User: Which surface of archaeal large ribosomal subunit protein eL18 does this nanobody cover?

The target: MNLLRLKLIKFLKKKSKENDAPIWMSVAKFLERPRIVNVGKISRLTKDGDLVIVPGKVLGGGSINHNVIVGAYNFSEKARRKINEAGGKALSLEEFINLYPKGSRVLVIGG

The starting nanobody: QVQLVESGGGLVQAGGSLRLSCAASESISSFQAMGWFRQAPGPEREFVATISMSDGNTYYRNSVKGRFTISRDNAKNTVYLQMNNMKPEDTAVYYCAAIRDHLTFSPEFFDYWGQGTQVTVSS

Advisor: It covers a helical stretch, including target P22, I23, M25, S26 and F30, and the neighbouring segment from R105 to I109, with L45 alongside. The binder's CDR3 makes most of the contacts, helped by CDR2 and the framework. Numbering is sequential along each chain, with no antibody scheme. All structures and effects here come from computation, with nothing measured in a lab.

User: What does L103F do in CDR3?

Advisor: Predicted affinity is about the same. Leucine rests on target F30 and forms a backbone hydrogen bond with target V108. Phenylalanine keeps both and adds packing against target I23, S26 and V108, but binder H102 and F105 lose contacts, which may offset the gain. The starting design remains the baseline.

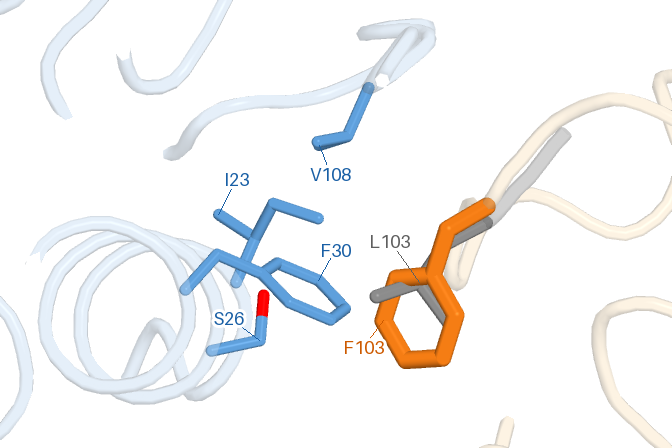
L103F beside target I23, S26, F30 and V108, with the old side chain gray, the new one orange and target residues blue. In every panel, a dashed line is a polar contact in that particular model; the text counts only contacts that most of the models share.

User: And S54P, in CDR2?

Advisor: It performs much like the baseline in silico. Neither serine nor proline touches the target steadily, and the loop seems to accept the more rigid residue. The mutation is not kept.

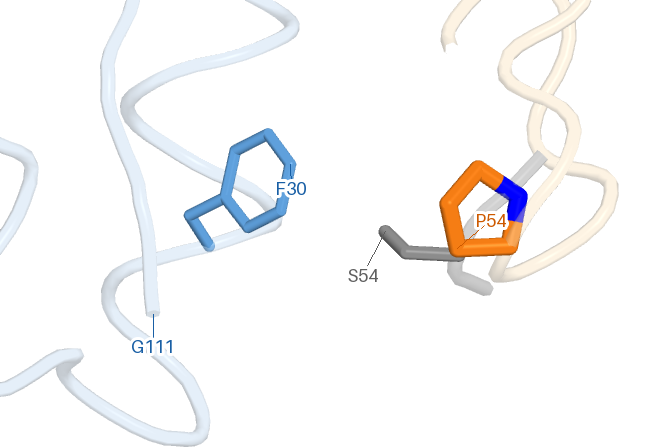
S54P with target F30 and G111.

User: How does H102Y fare in CDR3?

Advisor: It is expected to be a stronger binder. Histidine hydrogen-bonds to the backbone of target L45 and lies against target L107 and I109. Tyrosine does the same and also packs against L45, so its larger ring plausibly covers this hydrophobic patch better. Binder T104 gains contact with target L107, though binder F47 and F105 lose some packing. H102Y enters the baseline.

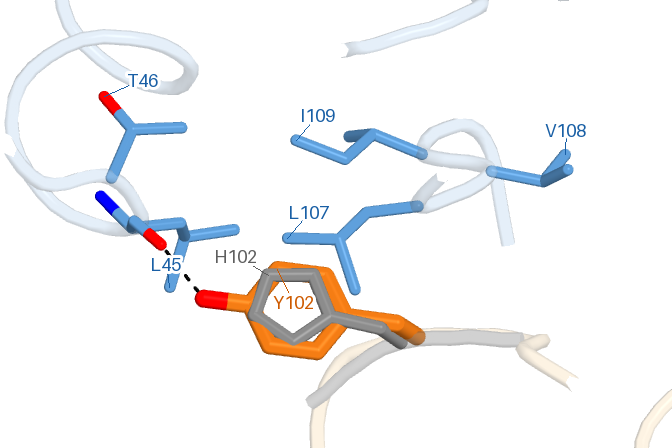
H102Y with target L45, T46, L107, V108 and I109.

User: What about F105L, further along that loop?

Advisor: Predicted affinity is far lower. Phenylalanine sits on target P22 and I23, whereas leucine meets target L45 and L107, with the nanobody in a different pose. The ring may help fix the binder's orientation, so it stays.

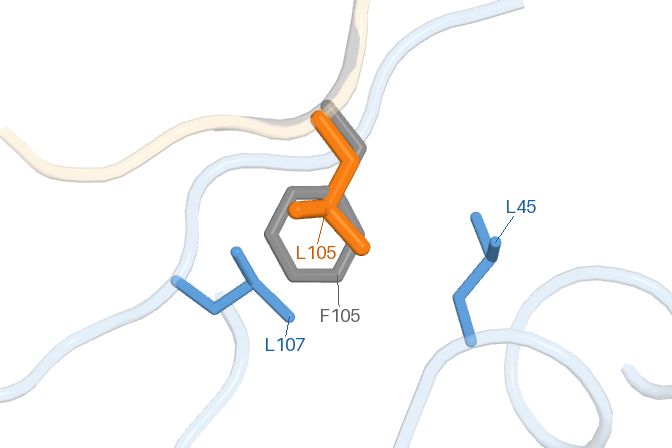
F105L with target L45 and L107, the old binder laid onto the new pose.

User: What happens with F105I+E108Q?

Advisor: This design underperforms in silico. Isoleucine still touches target P22 and I23, but glutamine only grazes target R105, where glutamate forms a salt bridge. Losing the charge pair or the ring could be responsible, and the two cannot be separated here.

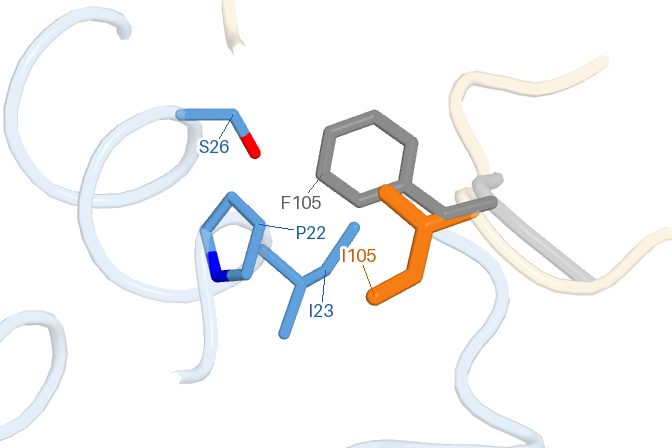
F105I with target P22, I23 and S26.

User: And N57Y+E108T?

Advisor: It is a poorer predicted binder. In CDR2, tyrosine leans on target K29, which asparagine hardly reaches. Threonine replaces the salt bridge to target R105 with a hydrogen bond, and binder S106 loses its bond to that arginine's backbone. Both designs lacking E108 fall behind, which suggests the charge helps, though each carries a second mutation.

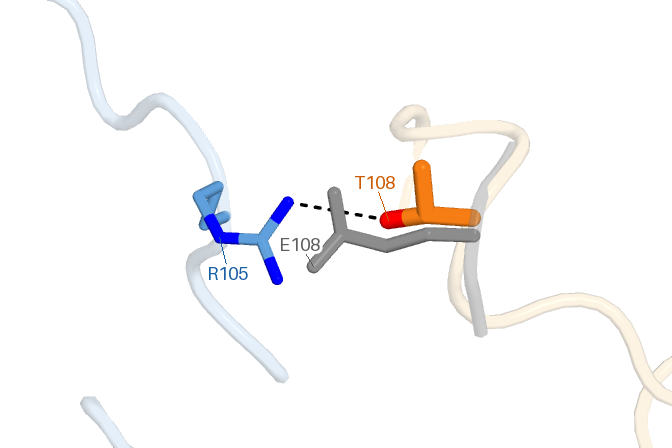
E108T with target R105.

User: What does S54Y+L103P give?

Advisor: It is expected to be a much weaker binder, and it cannot be placed reliably on the target. Proline has no backbone NH, so it could disrupt the pairing of binder position 103 with target V108. Tyrosine also adds bulk where serine just brushes target F30. Either might be the cause.

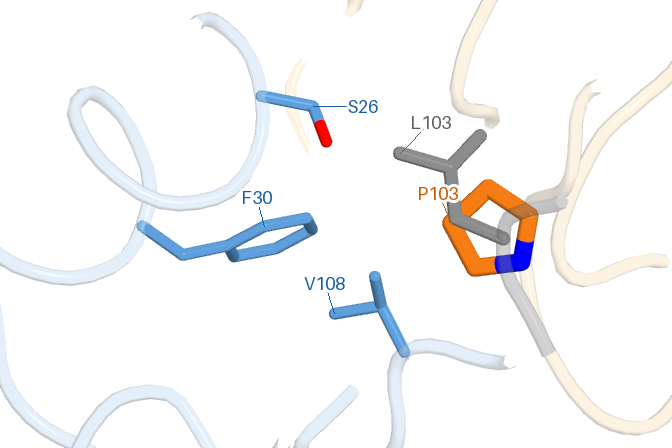
L103P with target S26, F30 and V108, the variant laid onto the baseline's pose.

User: How about Y102L+F105D?

Advisor: Predicted affinity is lower. Leucine keeps tyrosine's packing on target L45, L107 and I109, but its side chain cannot hydrogen-bond to the L45 backbone. Aspartate touches target I23, loses P22 and brings a charge to a nonpolar spot. Both mutations may contribute.

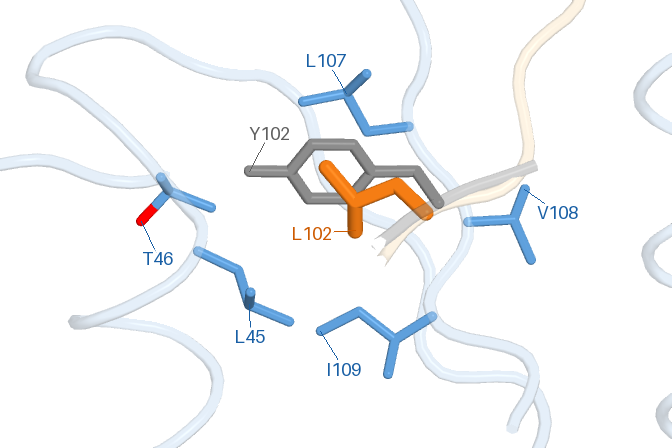
Y102L with target L45, T46, L107, V108 and I109.

User: What comes of S52V+F109G?

Advisor: The design is an equally good predicted binder, or nearly so. In CDR2, valine skims target F30 just as serine does. Glycine gives up phenylalanine's packing on target R105 and L107, and binder Y102 loses its hold on target L45 and I109. The contacts do not explain why this costs so little. The baseline is unchanged.

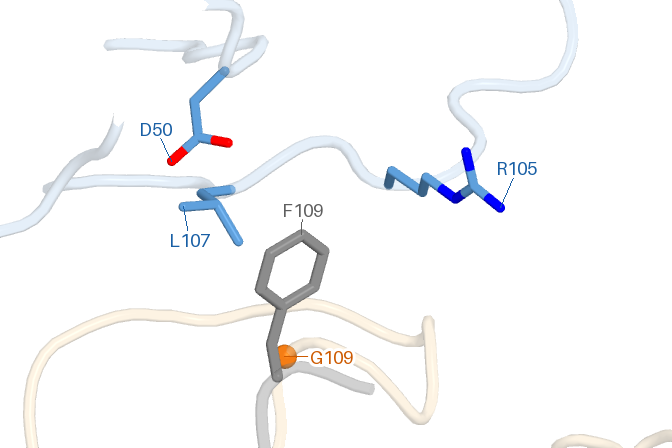
F109G with target D50, R105 and L107.

User: And S54T+Y59L, both in CDR2?

Advisor: The pair underperforms badly in silico. Threonine loses serine's faint contact with target F30. Leucine keeps tyrosine's contacts with target M25 and S26 and adds P22, while binder Y102 lets go of target L45 and I109. Those Y102 losses also occur with S52V+F109G, so they are not a sufficient explanation. The broad ring at 59 may suit the helix better.

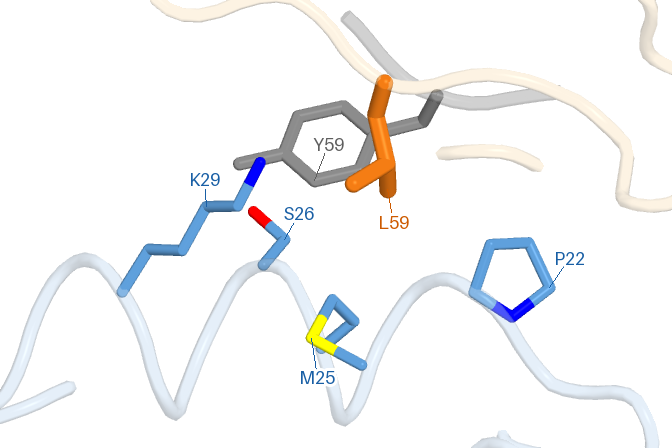
Y59L with target P22, M25, S26 and K29.

User: What does D101K do in CDR3?

Advisor: Predicted affinity is much lower, and no dependable binding arrangement emerges. Aspartate rests against target L45 without a salt bridge to the target. Lysine may be repelled by this basic protein, or may upset the loop's shape.

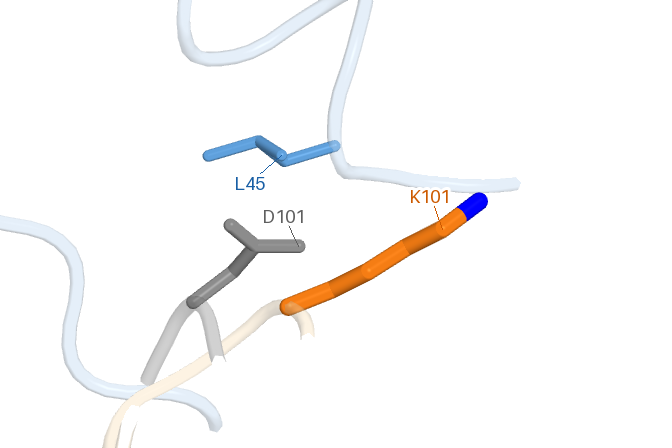
D101K with target L45.

User: And S54K?

Advisor: This is a far poorer predicted binder, with an uncertain position on the target. Serine only brushes target F30, and proline is tolerated here, so losing serine is unlikely to be the problem. A long, positive side chain near target R35 is the more plausible cause.

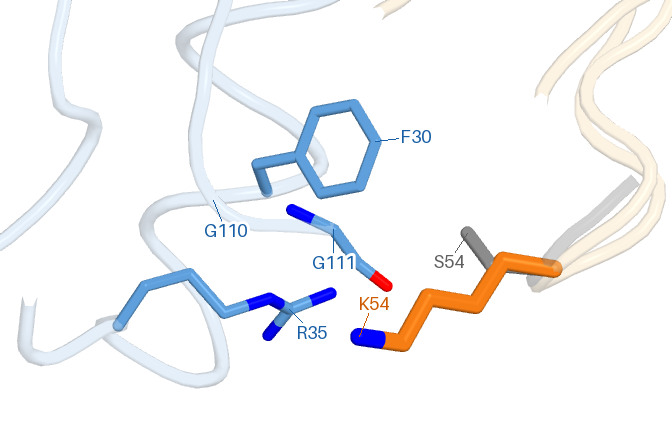
S54K with target F30, R35, G110 and G111, the variant laid onto the baseline's pose.

User: What about D55K+F109S?

Advisor: It is expected to be a much weaker binder, again without a trustworthy placement. Binder D55 only skims target F30 in the baseline, but pairs with target R35 in the starting design, so lysine could be repelled. Serine removes the ring lying on target R105 and L107. Since F109G is tolerated alongside S52V, suspicion leans toward D55K, without isolating it.

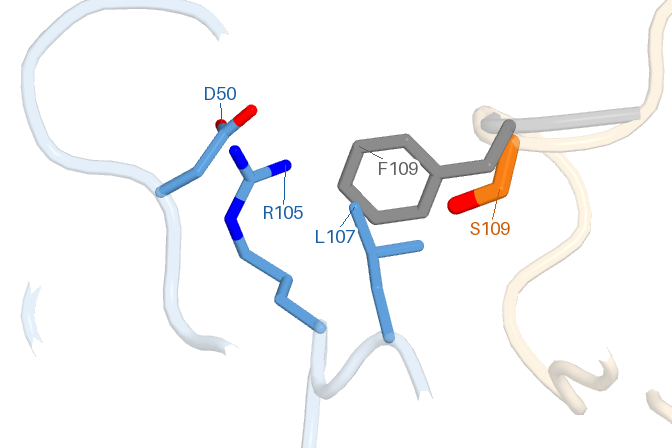
F109S with target D50, R105 and L107, the variant laid onto the baseline's pose.

User: How does Y102Q compare?

Advisor: Predicted affinity is essentially unchanged. Glutamine keeps the hydrogen bond to the target L45 backbone and the contact with target L107, but loses packing on L45 and I109. Binder F47 and F105 regain contacts with target P22 and S26 respectively, perhaps compensating. Tyrosine stays.

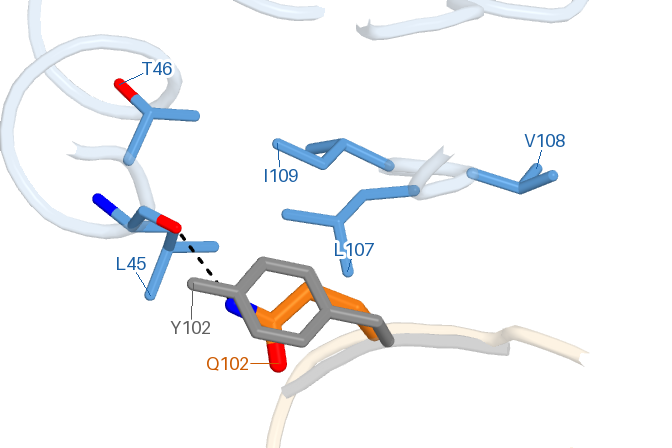
Y102Q with target L45, T46, L107, V108 and I109.

User: What happens with I99V+L103F?

Advisor: This design outperforms the baseline in silico. Neither residue at binder position 99 touches the target steadily. F103 keeps leucine's contact with target F30 and its backbone bond to target V108, and adds packing on S26 and V108. Binder F105 also reaches target S26, while Y102 retains only target L107. L103F alone makes little difference in the starting design, so the gain may depend on V99, Y102 or both. Both mutations join the baseline.

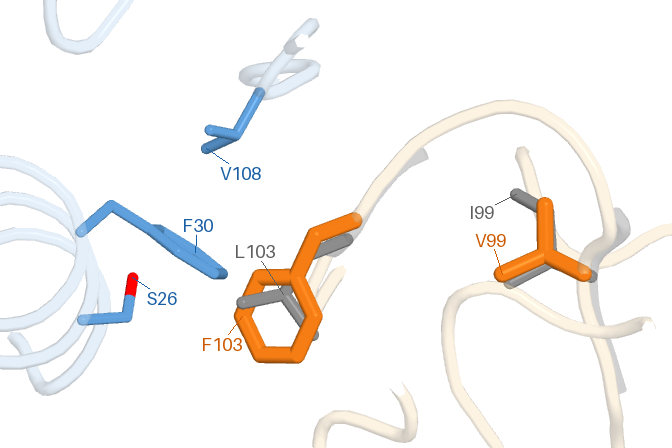
I99V+L103F with target S26, F30 and V108.

User: On that baseline, what does Y102N do?

Advisor: It is a much poorer predicted binder. Asparagine touches target L107 just as tyrosine does, so the contacts alone do not explain the drop. It may be too short to cover the patch as histidine, glutamine and tyrosine can, although the first two are compared on earlier baselines.

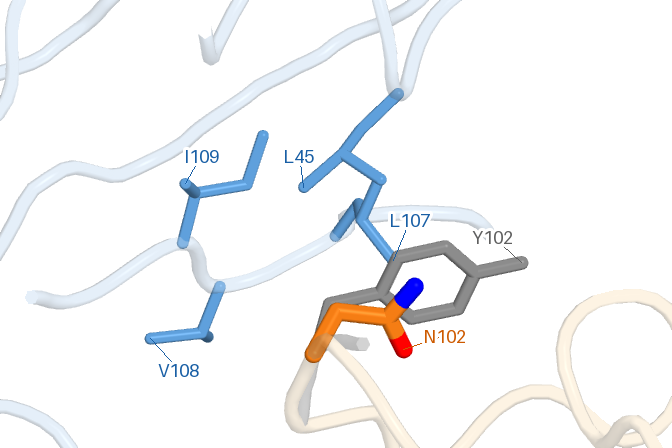
Y102N with target L45, L107, V108 and I109.

User: And S54I?

Advisor: It is expected to bind about as strongly. Serine grazes target F30 and R35, while isoleucine settles against F30, as does binder D55. The extra hydrophobic contact brings no clear benefit and is not carried forward.

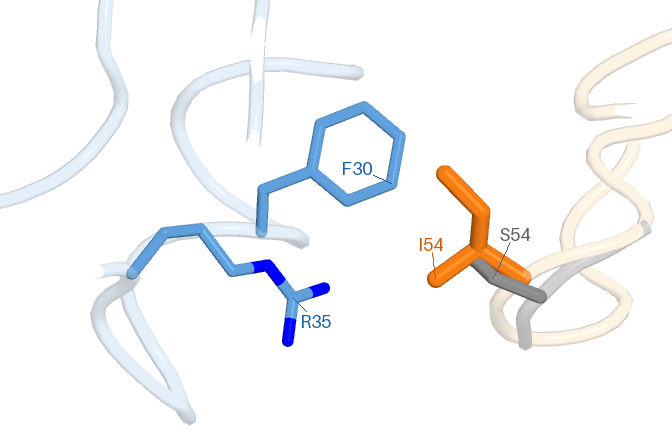
S54I with target F30 and R35.

User: What about S54T by itself?

Advisor: It is level with the baseline in silico and is not kept. Threonine skims target F30 and R35 as serine does, and binder D55 gains contact with F30. This points to Y59L as the likelier problem in S54T+Y59L, although the baseline differs.

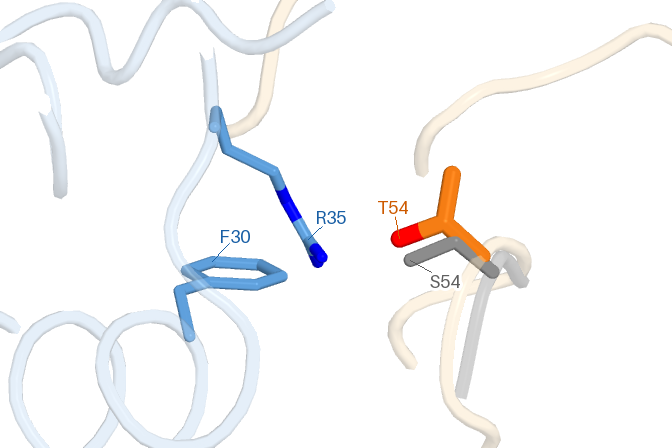
S54T with target F30 and R35.

User: And Y102E?

Advisor: Predicted affinity is far lower. Glutamate still touches target L107, as tyrosine does, but a charge is probably costly beside these nonpolar residues. Glutamine, similar in size but neutral, is tolerated on the previous baseline, which fits that reading.

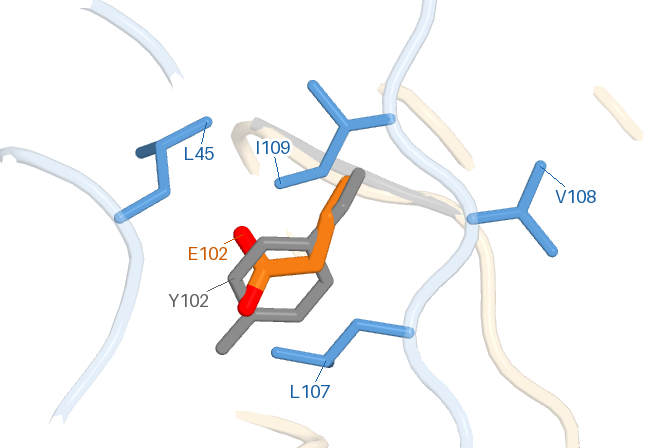
Y102E with target L45, L107, V108 and I109.

User: Which design comes out best overall?

Advisor: The one carrying I99V+H102Y+L103F. It is expected to be a far stronger binder than the starting nanobody, and its interface is modelled with confidence.

Its sequence: QVQLVESGGGLVQAGGSLRLSCAASESISSFQAMGWFRQAPGPEREFVATISMSDGNTYYRNSVKGRFTISRDNAKNTVYLQMNNMKPEDTAVYYCAAVRDYFTFSPEFFDYWGQGTQVTVSS

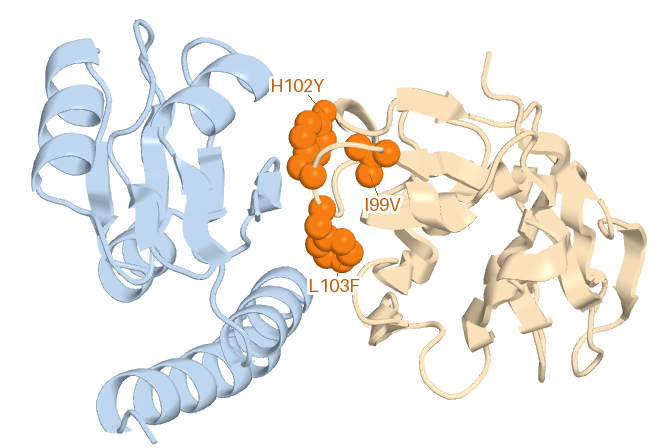
The whole final complex, with the target pale blue, the binder pale orange and side chains that differ from the start as orange spheres.

User: So what does this target want from a binder?

Advisor: The predictions favor a CDR3 that hydrogen-bonds along the target's backbone, with binder F103, T104 and S106 meeting target V108, V106 and R105 respectively. Aromatic side chains cover the surrounding surface: Y102 on target L107, F103 on S26, F30 and V108, and F105 on P22, I23 and S26. F103 gives a gain in the company of V99 and Y102.

Around that core, they favor keeping binder E108 paired with target R105, D101 against target L45, Y59 on target M25 and S26, and framework N62 bonded to target D20. Binder F109 appears more dispensable, and position 54 accepts serine, threonine, isoleucine or proline.

They argue against lysine at binder positions 54 and 101, asparagine or glutamate at 102, and leucine at 105. On the weaker evidence of paired mutations, they also disfavor proline at 103, lysine at 55, leucine at 59, other replacements of the ring at 105, and losing the negative charge at 108.